Designing a nanobody against DinB

The target is the bacterial damage-inducible protein DinB: MNLHELQTLVDYHYWARDRLLDAVERLSPEQLTRDLGNSFPSIRDTLVHLYGAERIWCARWEAVEAPPRPDPGAFADLAAIRRAWSDLEGKVRAVLDRLGEGGLTRSIAYRTMDGTPASQPFWQMLQHVVNHGSYHRGQVTTMLRQLGAAPARSMDLIAFYRERAA

The starting nanobody, numbered sequentially along its chain, is: QVQLQESGGGLVQPGGSLRLSCAASGSDVSIFSMGWYRQPPGKQREWVATIVNTGLILYADSVKGRFAISRDNAKNTVYLQMNDLKPEDTAVYYCNAYYDYRRSWGQGTQVTVSS

All structures and binding effects here are computed rather than measured, and they may be mistaken.

The first design makes the substitution S30->G in the nanobody's CDR1, where serine has no lasting contact with DinB. Relative to the starting design, is it predicted to be a tighter or a looser binder? Tighter. Glycine makes no contact either, but the binder's T54 now rests against the target's R83, and its Y101 against the target's D18. Glycine permits more backbone shapes, which may let the loops settle differently. This becomes the working design.

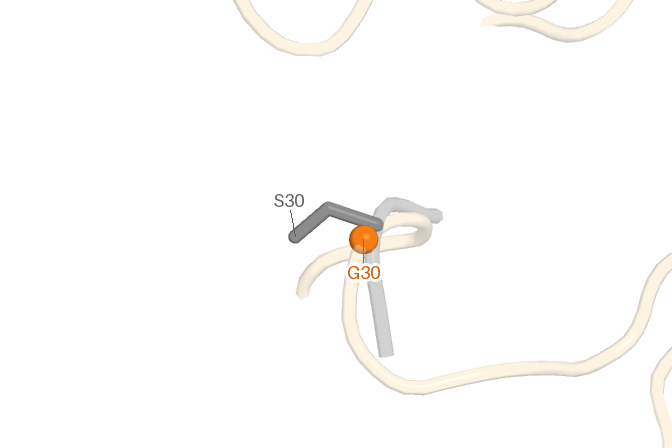
S30->G is shown with the old side chain in gray and the new residue in orange, with no target residue (blue in these close-ups) near enough to draw. The close-ups each come from a single predicted structure, whose polar contacts are dashed; the text goes by what most predictions agree on, which may be fewer bonds.

In CDR2, the binder's V52 only grazes the target's S86 and G90. Is V52->I expected to bind less or more avidly than the working design? Much less avidly. The model cannot place this variant on DinB with confidence. Isoleucine is only one carbon larger, so the space beside the target's helix may be tightly fitted to valine.

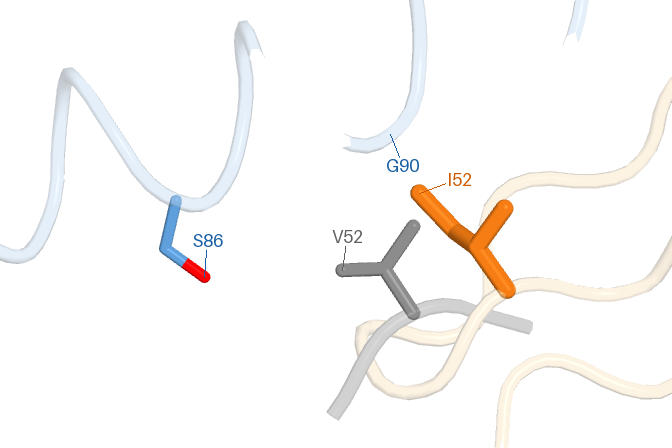
V52->I is shown beside the target's S86 and G90.

V52->P replaces the same valine, with its light touch on the target's S86 and G90. Is predicted binding better, worse or the same? Far worse, again without a dependable placement. Proline restricts the backbone and lacks an amide hydrogen, so it may distort the start of CDR2. Valine stays.

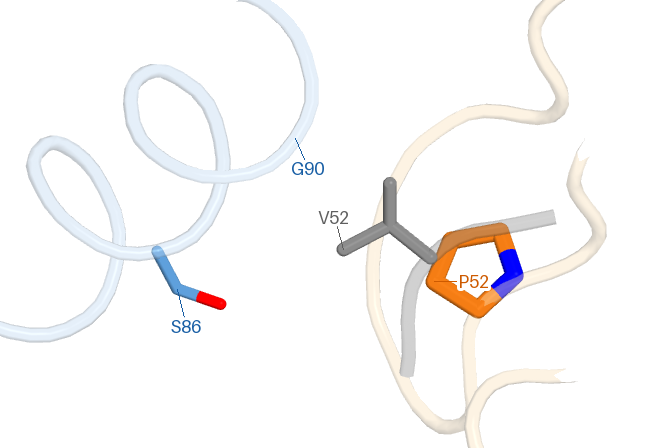
V52->P is shown with the target's S86 and G90.

The binder's R103, in CDR3, forms a salt bridge with the target's D11 while lying near the target's positively charged R93 and R164. Does R103->K give a tighter or a looser binder in the model? Far looser, with its position on DinB left uncertain. Lysine keeps the charge, so in this particular design the reach or shape of arginine may matter, though no reliable contacts are available to confirm it.

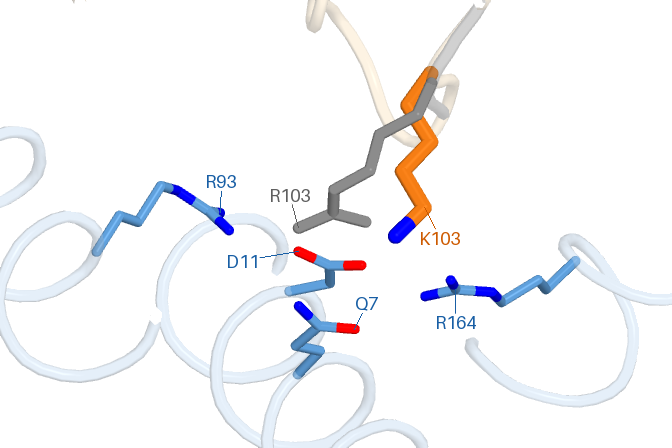
R103->K is laid onto the earlier design's pose, with the target's Q7, D11, R93 and R164.

Back in CDR2, the binder's L56 lies against the target's D87 and K91. Should we expect L56->D to bind less or more avidly than the working design? Much less avidly, and no convincing complex emerges. Aspartate could in principle pair with K91, but it also removes a nonpolar surface and brings negative charge toward D87, which probably costs more.

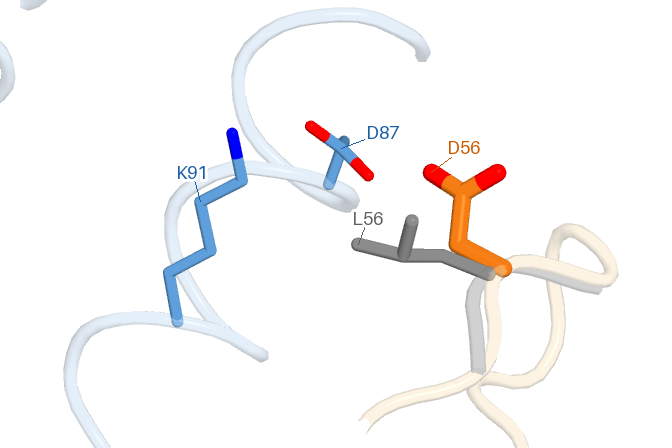
L56->D is shown next to the target's D87 and K91.

The binder's Y101, in CDR3, nestles against the target's Y14, W15 and D18 and hydrogen bonds to D18. Is Y101->A predicted to be better, worse or the same for binding? Far worse. The model finds no arrangement it trusts. Alanine leaves only a methyl group, probably too little to cover this partly aromatic patch.

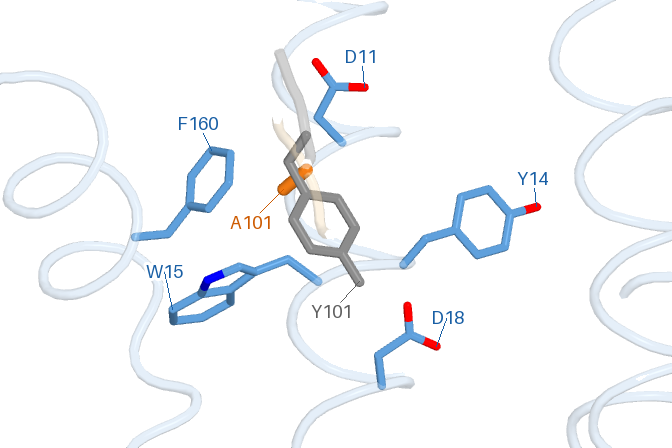
Y101->A is shown among the target's D11, Y14, W15, D18 and F160.

Next door, the binder's R102 hydrogen bonds to the backbone of the target's E163. Is the R102->H variant a tighter or a looser binder, as computed? Far looser, with no well-defined binding position. Histidine is shorter and mostly uncharged, so it may fail to reach the backbone near the end of the target's chain.

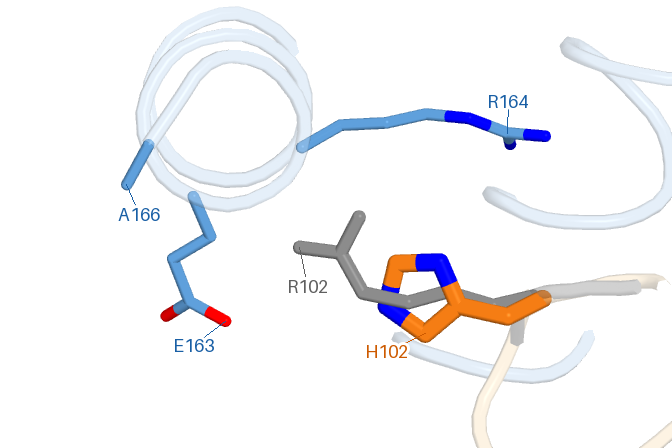
R102->H is shown with the target's E163, R164 and A166.

The binder's L58, in CDR2, sits against the target's G90 and K91. Would L58->W be predicted to bind less or more avidly? Much less avidly, and where it would sit is unclear. A glycine on a helix offers a shallow surface that seems to suit leucine, and a broad, rigid indole may be hard to fit there.

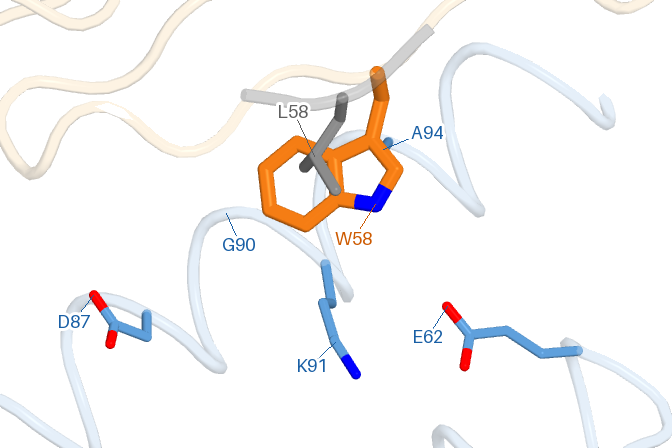
L58->W is shown near the target's E62, D87, G90, K91 and A94.

Y101->F removes just the hydroxyl from the binder's tyrosine, which touches the target's Y14, W15 and D18 and hydrogen bonds to D18. Is modelled binding better, worse or the same? Far worse, with no credible placement. Keeping the ring is not enough here. The bond to D18 may help position this version of the loop, although that does not show that every version needs it.

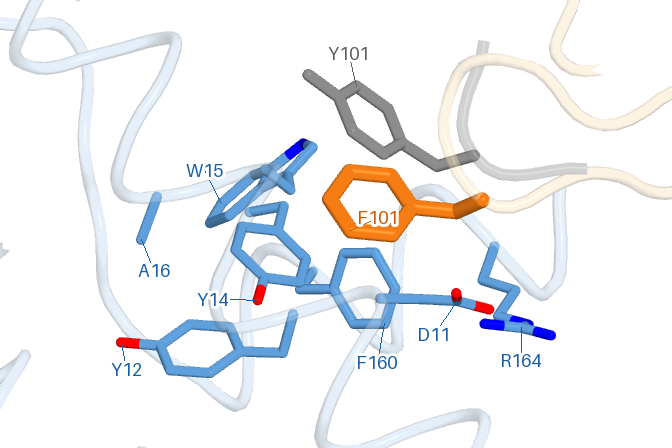
Y101->F is laid onto the earlier design's pose, with target residues including D11, Y14, W15, F160 and R164.

The binder's D100, also in CDR3, has no persistent contact with DinB. Relative to the working design, is D100->N predicted to be tighter or looser? Far tighter. Asparagine has no persistent contact either, so contacts do not explain the gain. It keeps roughly the same shape while removing a negative charge, which could help a loop that approaches the target's acidic D11, D18 and E163, or could change the loop's own shape. The working design now carries S30->G and D100->N.

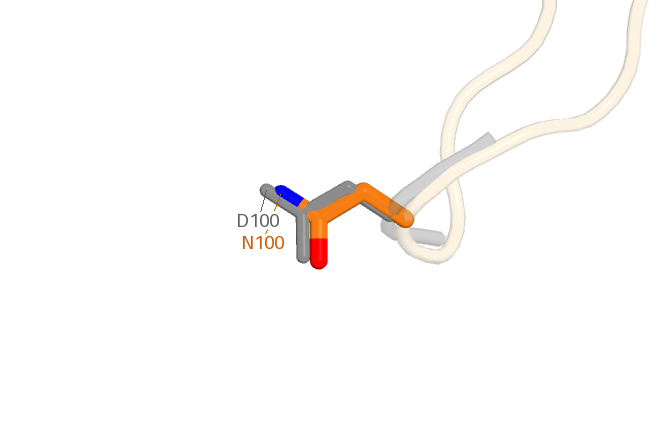
D100->N is shown, with no target residue close enough to draw.

In CDR1, the binder's D28 likewise makes no steady contact with the target. Is D28->V expected to bind less or more avidly than the new working design? More avidly. Valine stays clear of DinB too, but the binder's F32 now leans on the target's S86, E89 and G90, and the binder's R103 is no longer close to the like charge of the target's R93. The effect seems indirect, perhaps a shift in CDR1 that presents F32 to the helix. D28->V joins the working design.

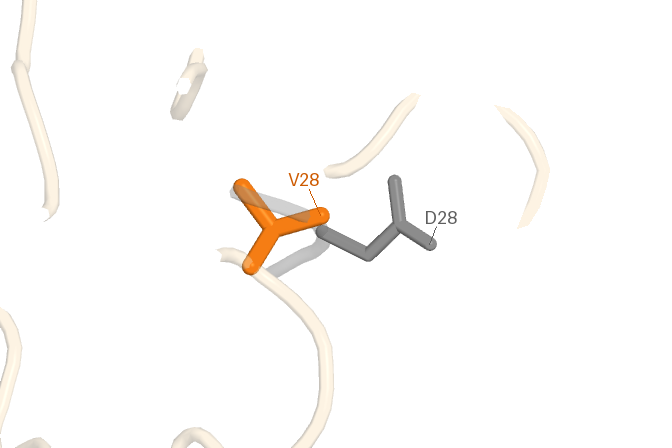
D28->V is shown, with no target residue within drawing range.

The binder's Y101 still meets the target's Y14, W15 and D18, with a hydrogen bond to D18 and now a backbone hydrogen bond to the target's R164. Is Y101->I better, worse or the same in predicted binding? About the same. Isoleucine gives up those bonds, keeps the contact with W15 and turns to the target's F160, E163 and R164. The binder's R102 bonds to the backbone of the target's A166, and its R103 switches salt bridges from the target's D97 to D11. New nonpolar contact may offset what is lost, so tyrosine is not essential in this background. Alanine and phenylalanine were tried before D100->N and D28->V, which prevents a direct comparison. The working design keeps tyrosine.

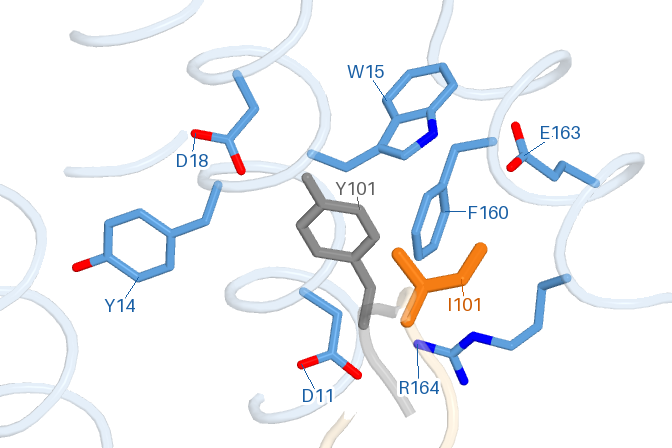
Y101->I is shown with the target's D11, Y14, W15, D18, F160, E163 and R164.

The binder's Y98, in CDR3, both lies against and hydrogen bonds to the target's D11 and R93. Does the model make Y98->K a tighter or a looser binder? Neither, as predicted affinity roughly matches the working design. Lysine retains only the contact with R93. Meanwhile the binder's R103 leaves the target's D97, bridges to D11 and touches Q7, which may compensate by giving D11 another partner. The substitution is not kept.

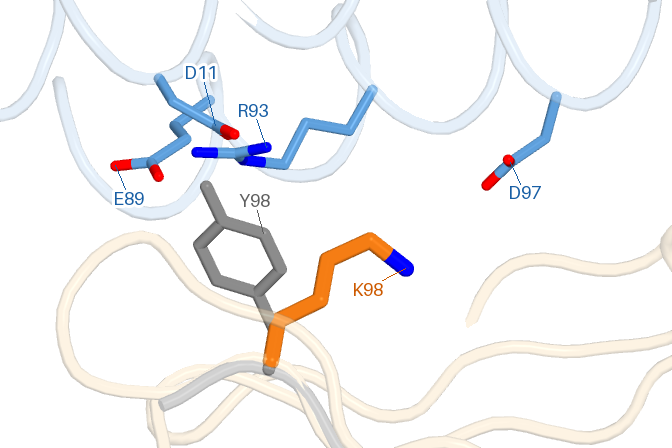
Y98->K is shown with the target's D11, E89, R93 and D97.

In the working design, the binder's R103 forms its salt bridge with the target's D97. Is R103->K, made in this background, predicted to bind less or more avidly? About equally avidly. Lysine preserves the bridge to D97, although the binder's Y101 no longer rests against the target's D18. The same substitution was very costly earlier, when arginine paired with D11. The different partner, or a more settled interface overall, may explain the tolerance. Arginine is retained.

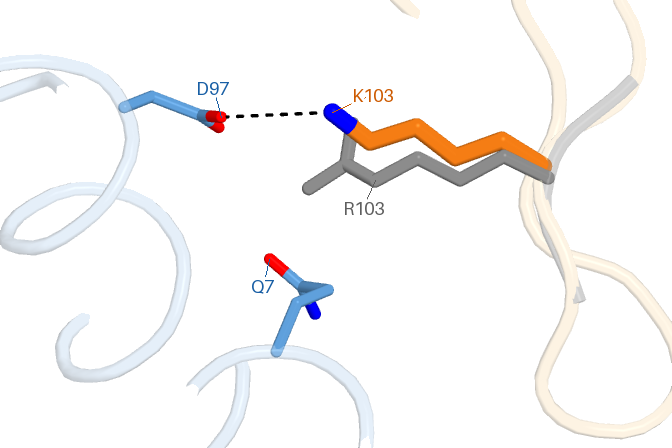
R103->K is shown with the target's Q7 and D97.

The binder's V52 still just brushes the target's S86 and G90. Is V52->P expected to be better, worse or the same against the present working design? Far worse. Proline makes no stable contact, and the damage spreads: the binder's F32 leaves the target's S86, its framework W47 leaves the target's A94, and its T54 loses a hydrogen bond to the target's D87. Together with the isoleucine result, this suggests that valine's exact fit helps position the residues around it.

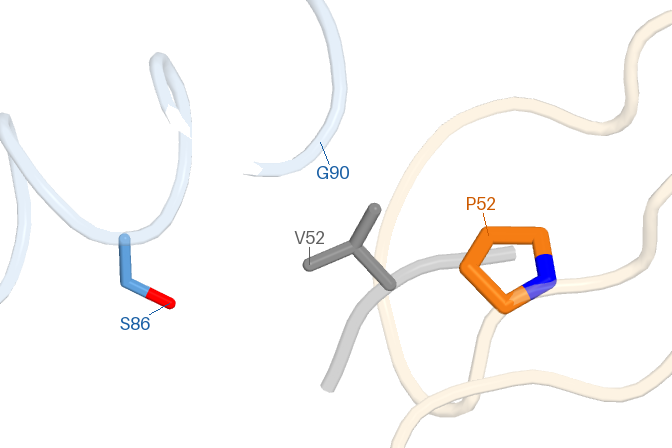
V52->P in the updated background is shown beside the target's S86 and G90.

The binder's L58 now rests on the target's K91. Is L58->W, in this background, predicted to be tighter or looser? Far looser. Tryptophan spreads across the target's G90, K91 and A94, but the binder's W47 loses A94 and its L56 loses K91. The large ring appears to win its contacts at its neighbors' expense, so leucine remains.

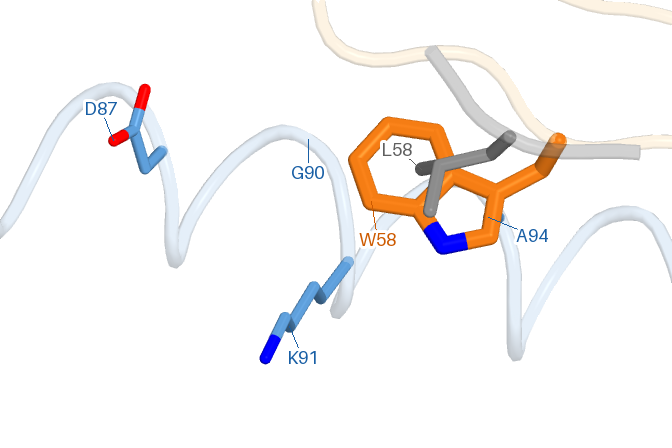
L58->W in the updated background is shown with the target's D87, G90, K91 and A94.

L58->H puts a smaller, polar ring in place of that leucine against the target's K91. Should it bind less or more avidly, according to the model? Much less avidly. Histidine leaves K91, touches the target's A94 and hydrogen bonds to the target's D97. The binder's framework Y37 and W47 stop lying against D97 and A94, respectively, and its F32 shifts from the target's S86 toward R93. Like tryptophan, histidine seems to intrude on surface that the framework already covers, and a new hydrogen bond does not repay that.

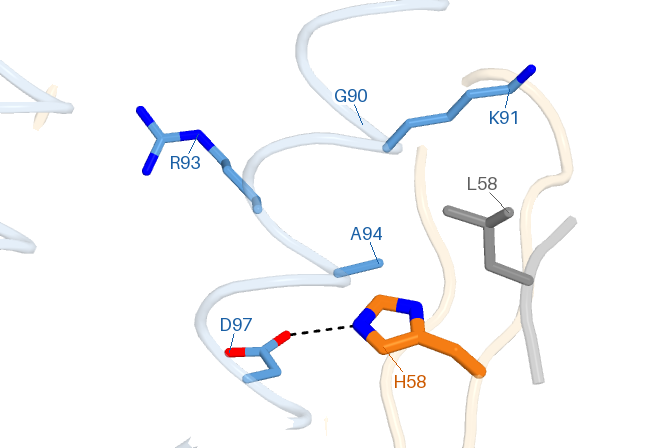
L58->H is shown with the target's G90, K91, R93, A94 and D97.

The best design overall carries D28->V, S30->G and D100->N. It is predicted to bind far better than the starting nanobody, with a confidently modelled interface, although none of the substituted residues holds a steady contact with DinB.

Its sequence is: QVQLQESGGGLVQPGGSLRLSCAASGSVVGIFSMGWYRQPPGKQREWVATIVNTGLILYADSVKGRFAISRDNAKNTVYLQMNDLKPEDTAVYYCNAYYNYRRSWGQGTQVTVSS

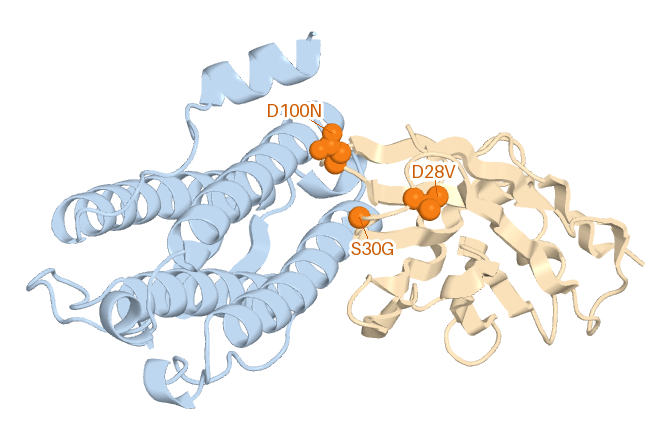
The final complex shows DinB in pale blue and the nanobody in pale orange, with side chains that differ from the start as orange spheres.

The predictions favor a binder that lies closely along the DinB helix running through S86 to R98. The binder's F32 covers the target's S86, E89 and G90, its T54 hydrogen bonds to D87, and its leucines at 56 and 58 rest on K91. From the framework, Y37 bonds to the target's D97, while W47 covers A94, D97 and R98. Of these binder residues only the leucines were varied, and the modelled results favor keeping them, along with V52. They argue against aspartate at 56, rings at 58, and isoleucine or proline at 52.

In CDR3, the predictions favor a substantial side chain at binder position 101 against the target's W15, either tyrosine bonding to D18 or, in the improved background, isoleucine reaching F160. They prefer arginine to histidine at 102, beside the backbone near the target's C-terminus. That background accepts tyrosine or lysine at 98, against the target's R93, and either arginine or lysine at 103, paired with the target's D97. Just outside the interface, the predictions favor glycine at binder position 30, and uncharged valine at 28 and asparagine at 100 in place of aspartates.